Changing a minibinder against a pyruvate carboxyltransferase domain-containing protein

The target is a pyruvate carboxyltransferase domain-containing protein from metagenomes, or possibly one domain of it.

Target sequence: MVSKFRKSFVSTGALTGEPVTILVEYIEAKGFKGVSIESLEGEFDSPEEFEEAYKRTVENKADEPKDLIYNFLPMTLHTAQILKDTLNEAMSASGVA

Starting binder sequence: GDELLDLILIFFPKIMNQKKSIKAIMSANKRSISEISKKKKDDLKANFYASVDFLNELIDEMDEDDEEDKEIVNDIRSKLAELLSQ

Predicted starting complex, target first:
């Protein structure tokens, strides 16, 4: 597996109102090209800090409550293109075509 | 390894961690989590189901040609079914 693009950013989580960090990654393997979107409750300043926090959520079960909300959205490149086009339509809906 | 099996082995633990978050949200043992609306909880569950479906589709498209790889894949199928039943 080769990751050619990794970018993270901090946002406000719609679930709790707490800071959430989102990691977007392009993934390529033999026979597969795709995008994954991951989120982890917390404020992490880089993909590397995100990964460190992710590892702690895997290793620390019941004693680490602030890292309990993790979401994972994997998709094929085809699905990612549809999502991109759909988001563009949604953002344009308030404007004149 | 850049084979499809390597990707499946990376994705499976992520789905397990996603389920951990579902369990925490459904337990209602924490104040900040218990205030999450039913709709948002349902959306998180739907995303978890979609992630499982995605991984099962990758497994179904996998062309495994040795017995060890088949055993690994079958173990993951069983564990995914168990996660869904929880």
């Amino acid at each position: 597996m080769v990751s050619k693009f990794r970018k993270s950013f901090v946002s406000t989580g719609a679930l709790t109102g707490e800071p959430v960090t989102i990691l977007v990654e392009y993934i390529e393997a033999k026979g597969f090209k795709g995008v994954s979107i991951e989120s982890l409750e917390g404020e992490f300043d880089s993909p590397e800090e995100f990964e460190e926090a992710y590892k702690r959520t895997v290793e620390n079960k019941a004693d680490e409550p602030k890292d309990l909300i993790y979401n994972f959205l994997p998709m094929t490149l085809h699905t990612a293109q549809i999502l991109k086009d759909t988001l563009n339509e949604a953002m344009s809906a308030s404007g004149v075509a | 390894g850049d084979e499809l099996l390597d990707l499946i082995l990376i994705f499976f633990p992520k789905i397990m961690n996603q389920k951990k978050s579902i369990k925490a949200i459904m337990s209602a043992n924490k104040r900040s989590i218990s205030e999450i609306s039913k709709k948002k909880k349902d959306d998180l569950k739907a995303n978890f189901y979609a992630s499982v479906d995605f991984l099962n589709e990758l497994i179904d498209e996998m062309d495994e040609d040795d017995e060890e790889d088949k055993e690994i894949v079958n173990d993951i199928r069983s564990k995914l079914a168990e996660l869904l039943s929880q």

All structures and binding effects here are computed predictions, so experiments might show something different.

Round 1. What happens on changing the binder's leucine 4 to serine in helix 1 and serine 51 to glutamate in helix 3?

Result: Binding is predicted to weaken greatly, with no reliable bound structure. Binder Leu4 only grazes the target, while Ser51 hydrogen-bonds to the backbone of target Phe72. Glutamate may fit that close approach poorly, though either change could be responsible. The starting design remains the parent sequence, on which the next changes are made.

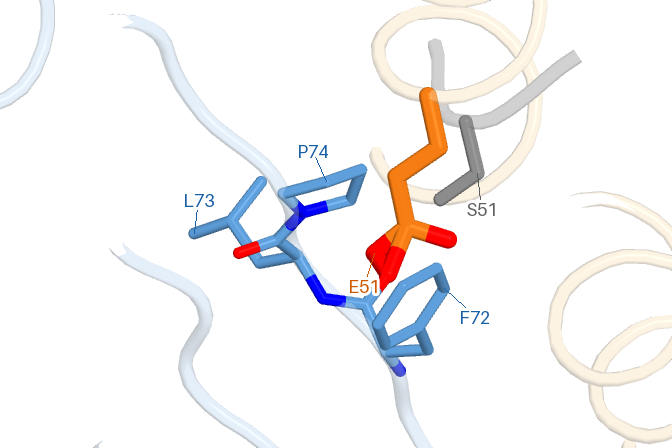
Binder serine 51 (gray, the old side chain) to glutamate (orange, the new one), with target Phe72, Leu73 and Pro74 (blue). Only one of the repeated predictions is pictured each time, with dashes for its possible hydrogen bonds; only those that persist from model to model count as bonds in the text.

Round 2. How does the binder fare on changing isoleucine 36 to leucine in a loop, with asparagine 47 to glutamate and serine 51 to methionine in helix 3?

Result: These changes are predicted to weaken binding sharply, leaving the binder's placement uncertain. Originally, binder Ile36 rests against target Leu15 and Thr16, and binder Asn47 hydrogen-bonds to target Asn71. Longer side chains at 47 and 51 may disrupt the hydrogen bonds of helix 3.

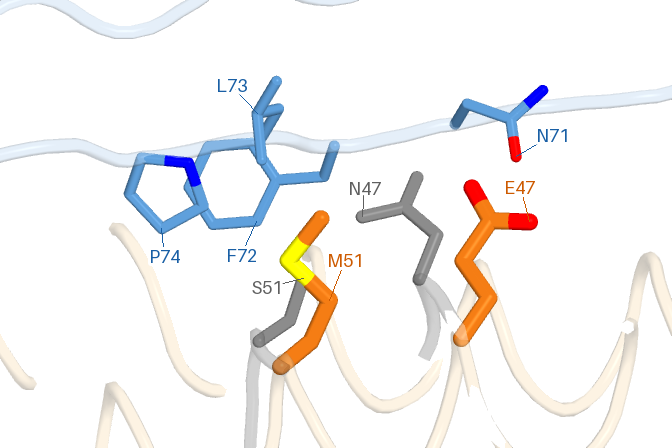
Binder serine 51 to methionine and asparagine 47 to glutamate, beside target Asn71, Phe72 and Pro74.

Round 3. What follows from changing the binder's glutamate 3 to aspartate and glutamine 18 to histidine in helix 1, plus asparagine 47 to aspartate?

Result: Predicted binding weakens severely, and no dependable complex emerges. Binder Glu3 normally meets target Lys30, while binder Gln18 hydrogen-bonds to target Asn71 and the Phe72 backbone. Histidine alters that geometry and aspartate lacks asparagine's hydrogen-bond donor, so this polar network plausibly suffers.

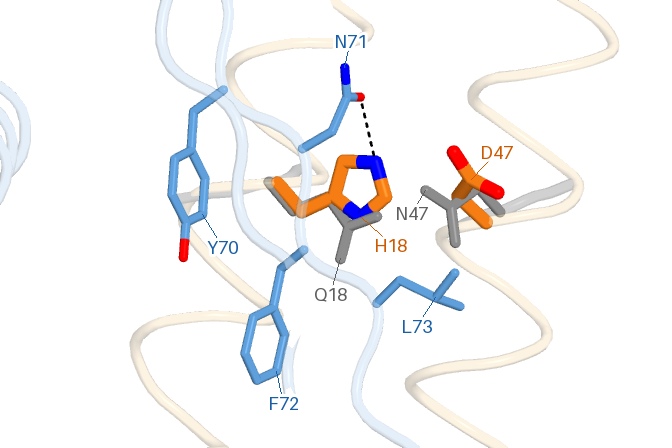
Binder glutamine 18 to histidine and asparagine 47 to aspartate, near target Asn71 and Phe72.

Round 4. What about the binder's alanine 24 to isoleucine in helix 1 and leucine 44 to arginine in helix 3?

Result: The pair is predicted to weaken binding greatly, and the new contacts are uncertain. Binder Ala24 has no consistent partner, but Leu44 lies against target Leu15. Bringing a charge to that hydrophobic contact is a possible cause.

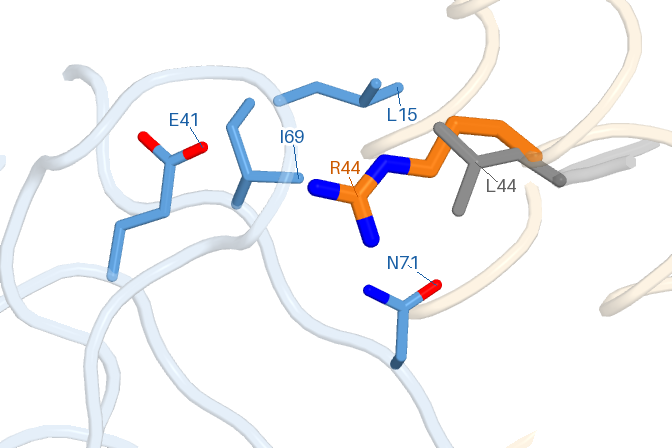
Binder leucine 44 to arginine, with target Leu15, Glu41, Ile69 and Asn71.

Round 5. Within binder helix 1, what do leucine 7 to phenylalanine and glutamine 18 to asparagine do?

Result: Much weaker binding is predicted, without a trustworthy arrangement of the chains. Binder Leu7 nestles among target Met1, Ile27 and Phe32, where a ring may be too bulky. Asparagine keeps the amide of binder Gln18 but may fall short of its partners.

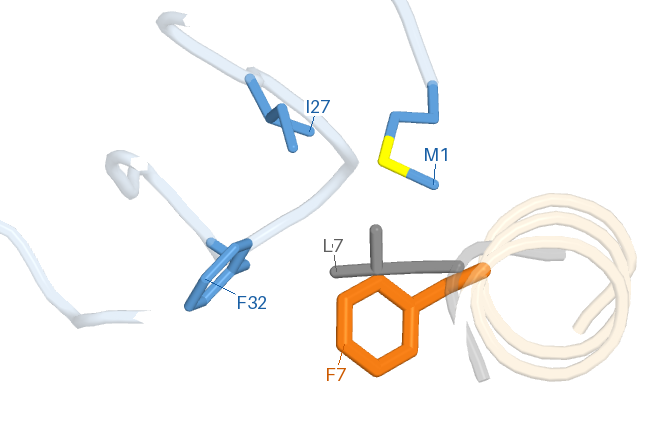
Binder leucine 7 to phenylalanine, among target Met1, Ile27 and Phe32.

Round 6. In the same helix, what comes of glutamate 3 to tyrosine and isoleucine 15 to histidine?

Result: Binding is predicted to weaken drastically, and the binder cannot be placed reliably. The changes replace binder Glu3, beside target Lys30, and binder Ile15, against target Phe72. The more polar histidine may cover that ring less well.

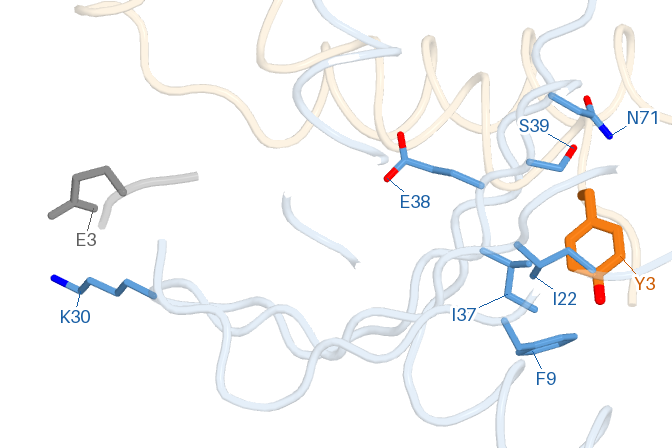
Binder glutamate 3 to tyrosine, overlaid on the parent's pose, with target residues including Lys30, Glu38 and Asn71.

Round 7. How does the binder respond to serine 21 to alanine in helix 1, with leucine 44 to valine and phenylalanine 54 to leucine in helix 3?

Result: Together they are predicted to weaken binding greatly, leaving the complex unresolved. Binder Ser21 hydrogen-bonds to the target backbone at Leu68 and Tyr70, and binder Phe54 covers target Phe32, Pro74 and Met75. All three side chains shrink, probably sacrificing both hydrogen bonding and packing.

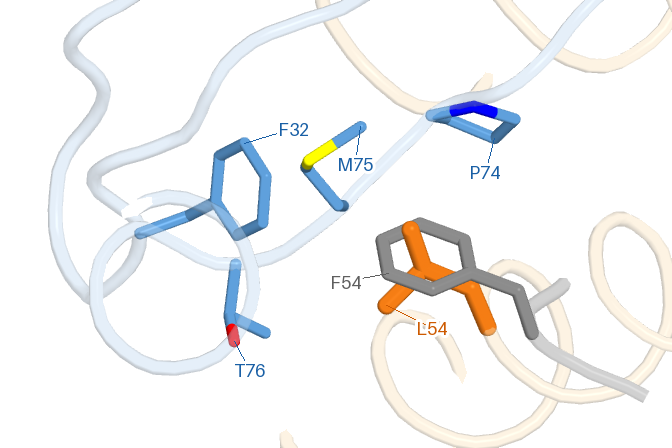
Binder phenylalanine 54 to leucine, facing target Phe32, Pro74 and Met75.

Round 8. What is the effect of aspartate 2 to serine and serine 27 to arginine in binder helix 1?

Result: Predicted binding weakens steeply, with no credible bound structure. Neither original residue touches the target consistently, so the contacts do not explain this loss.

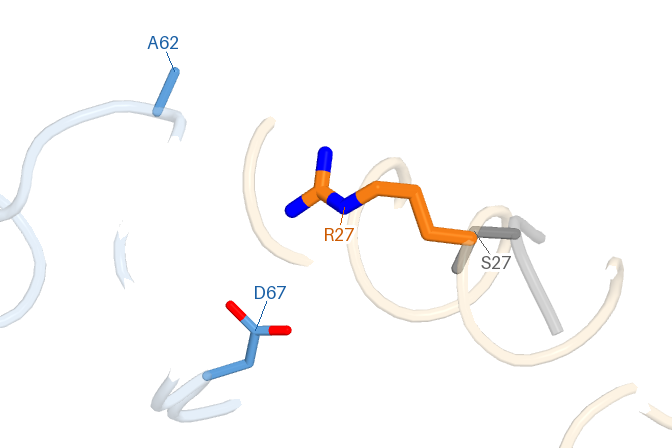
Binder serine 27 to arginine, with target Ala62 and Asp67.

Round 9. What if the binder changes phenylalanine 11 to isoleucine and isoleucine 15 to arginine in helix 1, and phenylalanine 54 to methionine?

Result: This set is predicted to weaken binding severely, and its docking is uncertain. Binder Phe11 normally contacts target Ile27, Phe72 and Pro74. Removing two rings while adding a charge beside target Phe72 likely disrupts the hydrophobic patch.

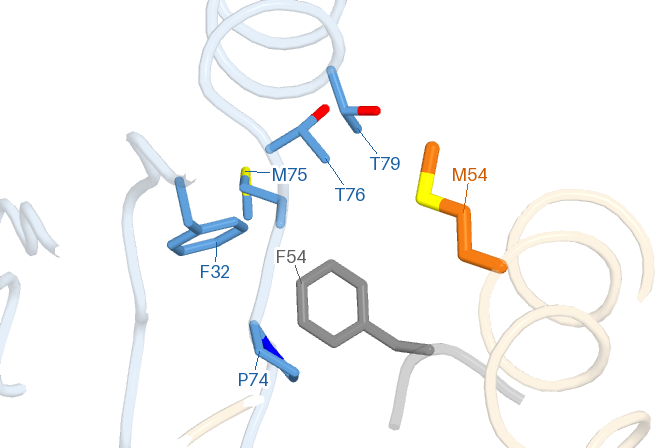
Binder phenylalanine 54 to methionine, overlaid on the parent's pose, with target Phe32, Pro74 and Met75.

Round 10. How do the binder's isoleucine 33 to leucine in helix 2, asparagine 47 to arginine and phenylalanine 54 to glutamate fare?

Result: Far weaker binding is predicted, with no dependable placement. Binder Ile33 lacks a steady contact here. Likelier causes are disturbing the hydrogen bond to target Asn71 and setting a carboxylate against nonpolar target Phe32, Pro74 and Met75.

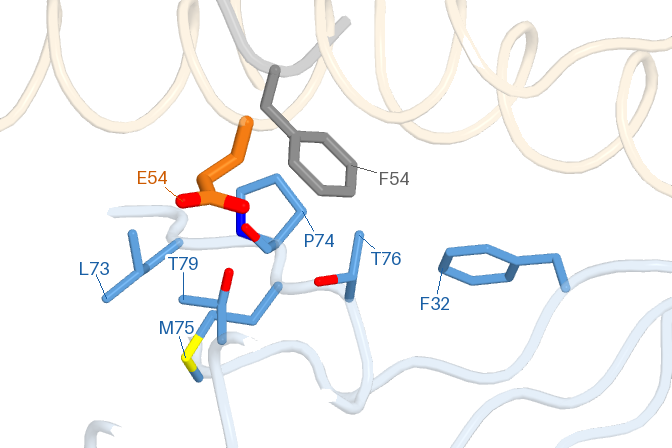
Binder phenylalanine 54 to glutamate, near target Phe32, Pro74 and Met75.

Round 11. What do leucine 4 to methionine and proline 13 to glutamine do in binder helix 1?

Result: They are predicted to strengthen binding, and both enter the parent sequence. The old residues only brush the target. Now binder Met4 rests on target Phe32, while binder Gln13 hydrogen-bonds to target Tyr54 and touches Val58. Longer reach may help, as may removing a helical proline, but the contributions cannot be separated.

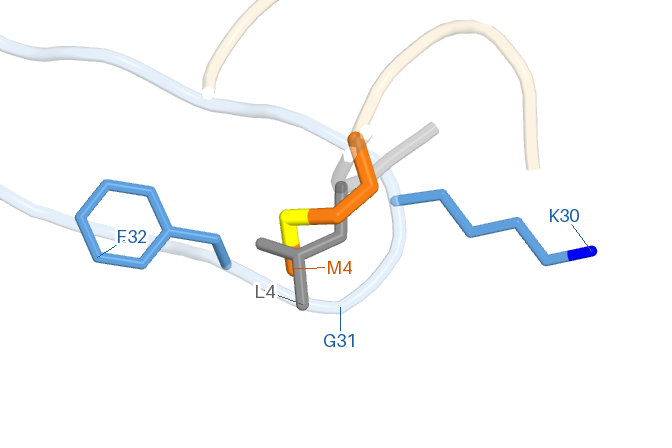
Binder leucine 4 to methionine, beside target Lys30, Gly31 and Phe32.

Round 12. What happens with the binder's leucine 7 to isoleucine, phenylalanine 11 to glutamate and leucine 44 to histidine?

Result: Binding is predicted to weaken greatly, and no reliable complex results. In the parent, binder Leu7 and Phe11 both meet target Phe32, and binder Leu44 meets target Leu15. Glutamate and histidine probably match these oily surfaces poorly.

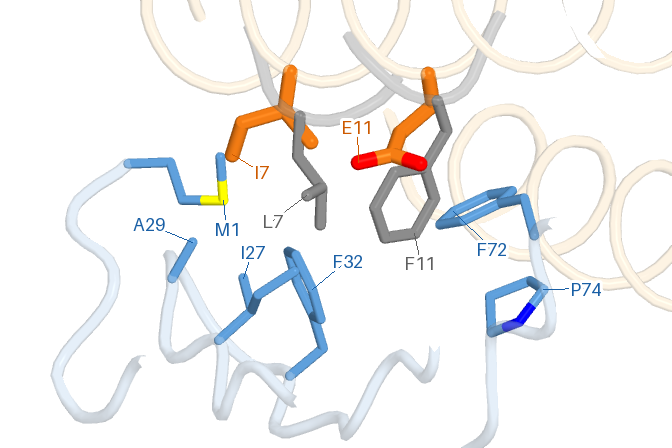
Binder leucine 7 to isoleucine and phenylalanine 11 to glutamate, with target Met1, Ile27, Phe32 and Phe72.

Round 13. What follows from lysine 20 to tyrosine in binder helix 1 and isoleucine 33 to tyrosine in helix 2?

Result: Binding is predicted to strengthen, so the parent sequence takes both. Binder position 20 trades backbone hydrogen bonds at target Thr57 and Asn60 for packing against Lys66. Binder Tyr33 keeps the contact that Ile33 now makes with target Ile69, adding hydrogen bonds to target Glu41 and the Asp67 backbone. A ring with a hydroxyl seems suited to this mixed surface, though neither change is tested alone.

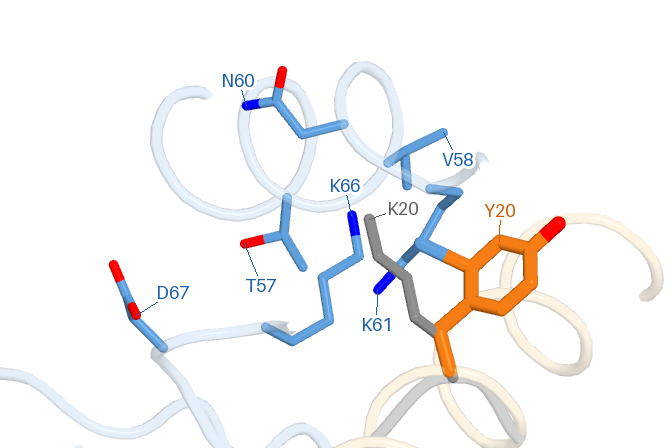
Binder lysine 20 to tyrosine, near target Thr57, Asn60 and Lys66.

Round 14. Along binder helix 1, what about phenylalanine 11 to serine, alanine 24 to tryptophan and isoleucine 25 to phenylalanine?

Result: The combination is predicted to weaken binding sharply. Binder Trp24 reaches target Asp67, and binder Phe25 still meets target Ile69. However, binder Ser11 loses target Ile27 and Phe32, and binder Gln18 loses its hydrogen bond to target Asn71. The missing ring at 11 may outweigh any added packing.

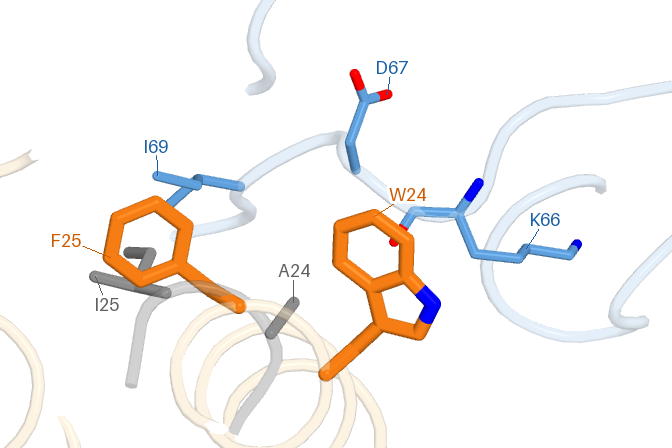
Binder alanine 24 to tryptophan and isoleucine 25 to phenylalanine, with target Lys66, Asp67 and Ile69.

Round 15. How does the binder take isoleucine 36 to lysine in the loop and lysine 40 to arginine in helix 3?

Result: These changes are predicted to weaken binding. Binder Lys36 only skims target Leu15, where isoleucine packs. Binder Arg40 gives up target Leu15 and the Ala14 backbone for a salt bridge to Glu41, while binder Lys30 loses its own bridge there. Swapping bridges apparently fails to repay the lost contacts.

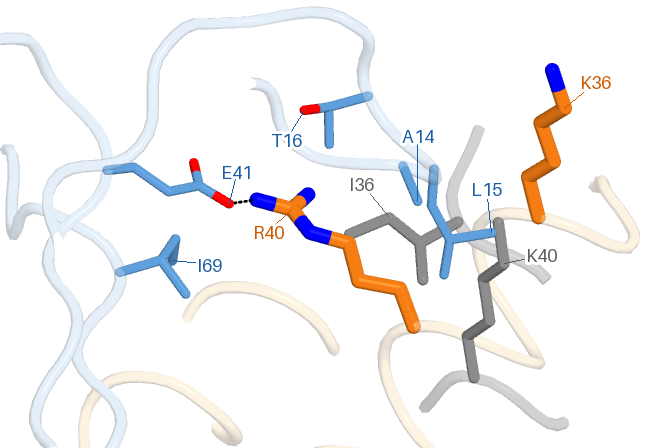
Binder lysine 40 to arginine and isoleucine 36 to lysine, around target Ala14, Leu15, Thr16 and Glu41.

Round 16. What comes of the binder's tyrosine 20 to arginine with, in a loop, asparagine 29 to tyrosine?

Result: Predicted binding weakens greatly. Binder position 20 loses its packing against target Lys66, and position 29 makes only glancing contact before and after. Binder Lys30 and Tyr33 also let go of target Glu41, suggesting a wider disturbance.

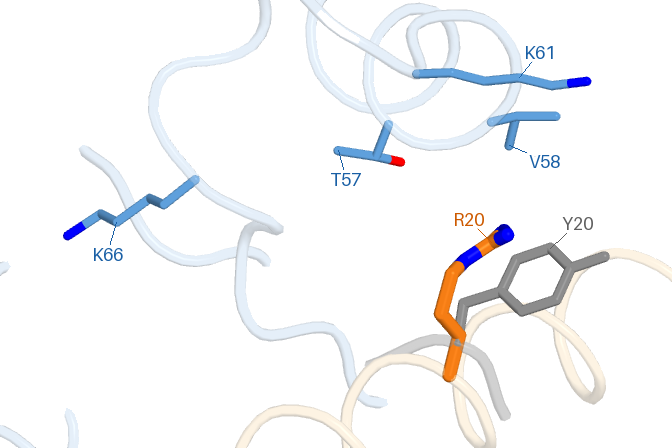
Binder tyrosine 20 to arginine, with target Thr57, Val58 and Lys66.

Round 17. What if the binder combines tyrosine 20 to arginine with alanine 24 to isoleucine and isoleucine 25 to leucine?

Result: The trio is predicted to strengthen binding and joins the parent sequence. Binder Arg20 leaves target Lys66 to hydrogen-bond with the Leu68 backbone. Binder Ile24 reaches target Asp67 and Ile69, plausibly filling space that alanine leaves open, while binder Leu25 maintains contact with target Ile69. Arg20 and Ile24 each appear in an earlier losing variant, so the accompanying changes evidently matter.

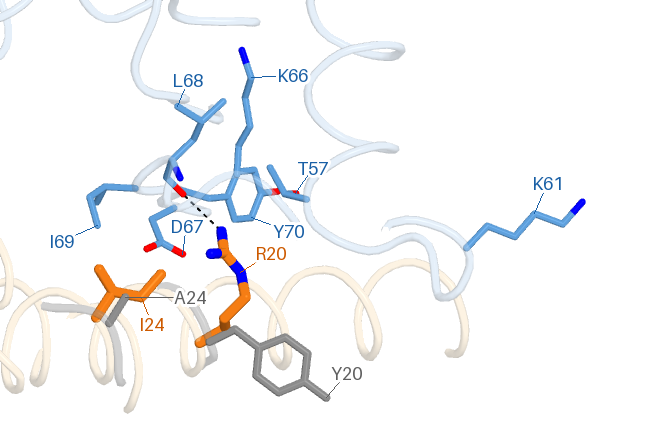
Binder tyrosine 20 to arginine and alanine 24 to isoleucine, beside target Asp67, Leu68 and Ile69.

Round 18. What do isoleucine 10 to valine in binder helix 1 and alanine 50 to leucine in helix 3 do?

Result: Binding is predicted to stay about the same, and neither change is kept. Binder Val10 touches target Met1 as isoleucine does, and position 50 has no lasting contact either way, which may explain the tolerance.

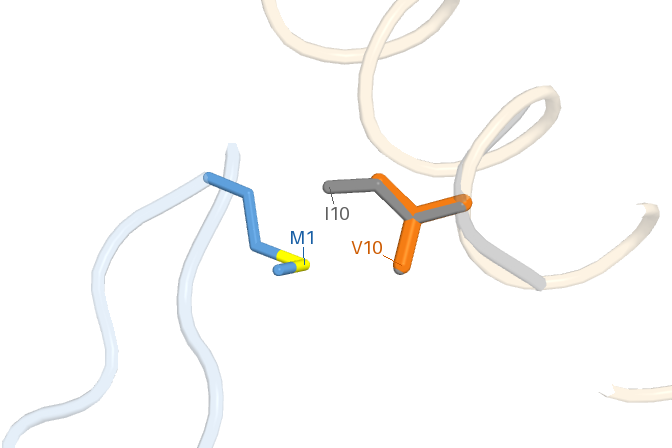
Binder isoleucine 10 to valine, next to target Met1.

Round 19. How does the binder fare with glutamate 3 to proline, phenylalanine 11 to leucine and lysine 40 to leucine?

Result: Binding is predicted to weaken greatly, so the parent sequence stands. Binder positions 3 and 40 lose their hydrogen bonds to the backbone of target Lys30 and Ala14, respectively. Binder Leu11 retains target Phe72 but loses Ile27 and Phe32, suggesting that hydrophobicity alone may not replace the ring.

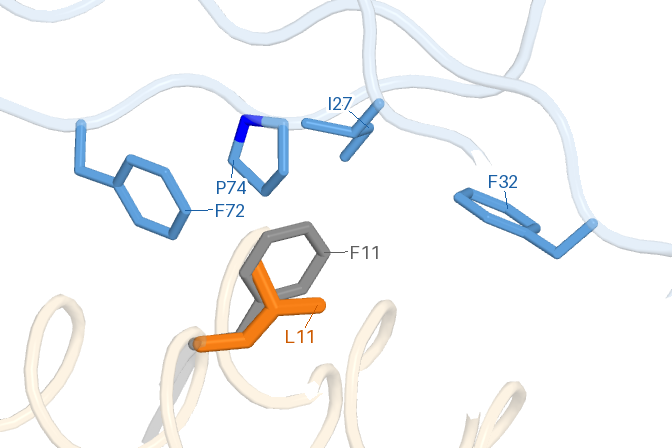
Binder phenylalanine 11 to leucine, among target Ile27, Phe32, Phe72 and Pro74.

The best design comes from round 17 and is predicted to bind far more strongly than the start. It carries the new binder residues Met4, Gln13, Arg20, Ile24, Leu25 and Tyr33.

Final binder sequence: GDEMLDLILIFFQKIMNQKRSIKILMSANKRSYSEISKKKKDDLKANFYASVDFLNELIDEMDEDDEEDKEIVNDIRSKLAELLSQ

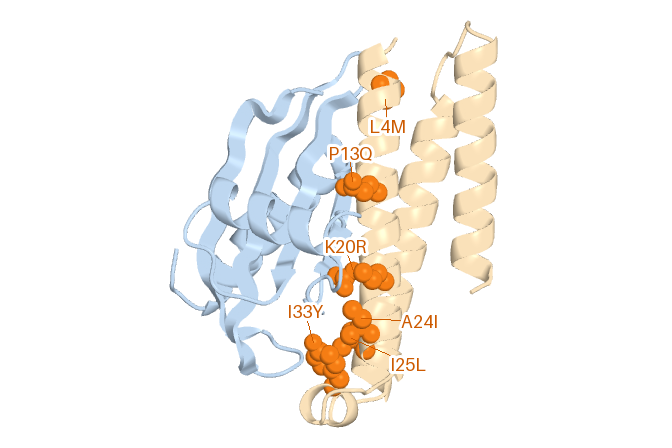
The whole final complex, with the target pale blue, the binder pale orange and side chains that differ from the start as orange spheres.

The predictions favor a binder that covers target Ile27, Phe32, Phe72 and Pro74 with hydrophobic side chains: phenylalanine at binder positions 11 and 54, supported by Met4, Leu7, Ile15 and Leu58. Alongside, they favor neutral hydrogen-bonding residues, binder Gln18, Ser21, Asn47 and Ser51, against the target strand from Tyr70 to Phe72. Binder Lys14 pairs with target Glu38 and binder Asn17 with target Thr57, though neither is varied.

Around this center, the favored design uses binder Gln13 to reach target Tyr54, and binder Arg20 and Lys40 to hydrogen-bond to the target backbone. Aliphatic residues at binder positions 24 and 25 cover target Ile69, those at 36 and 44 cover target Leu15, and binder Tyr33 combines packing with a hydrogen bond to target Glu41. The predictions disfavor removing the rings at binder positions 11 and 54, placing charges at hydrophobic contacts, and resizing the residues that hydrogen-bond to the strand. Since every round combines changes, each single-position preference remains an inference.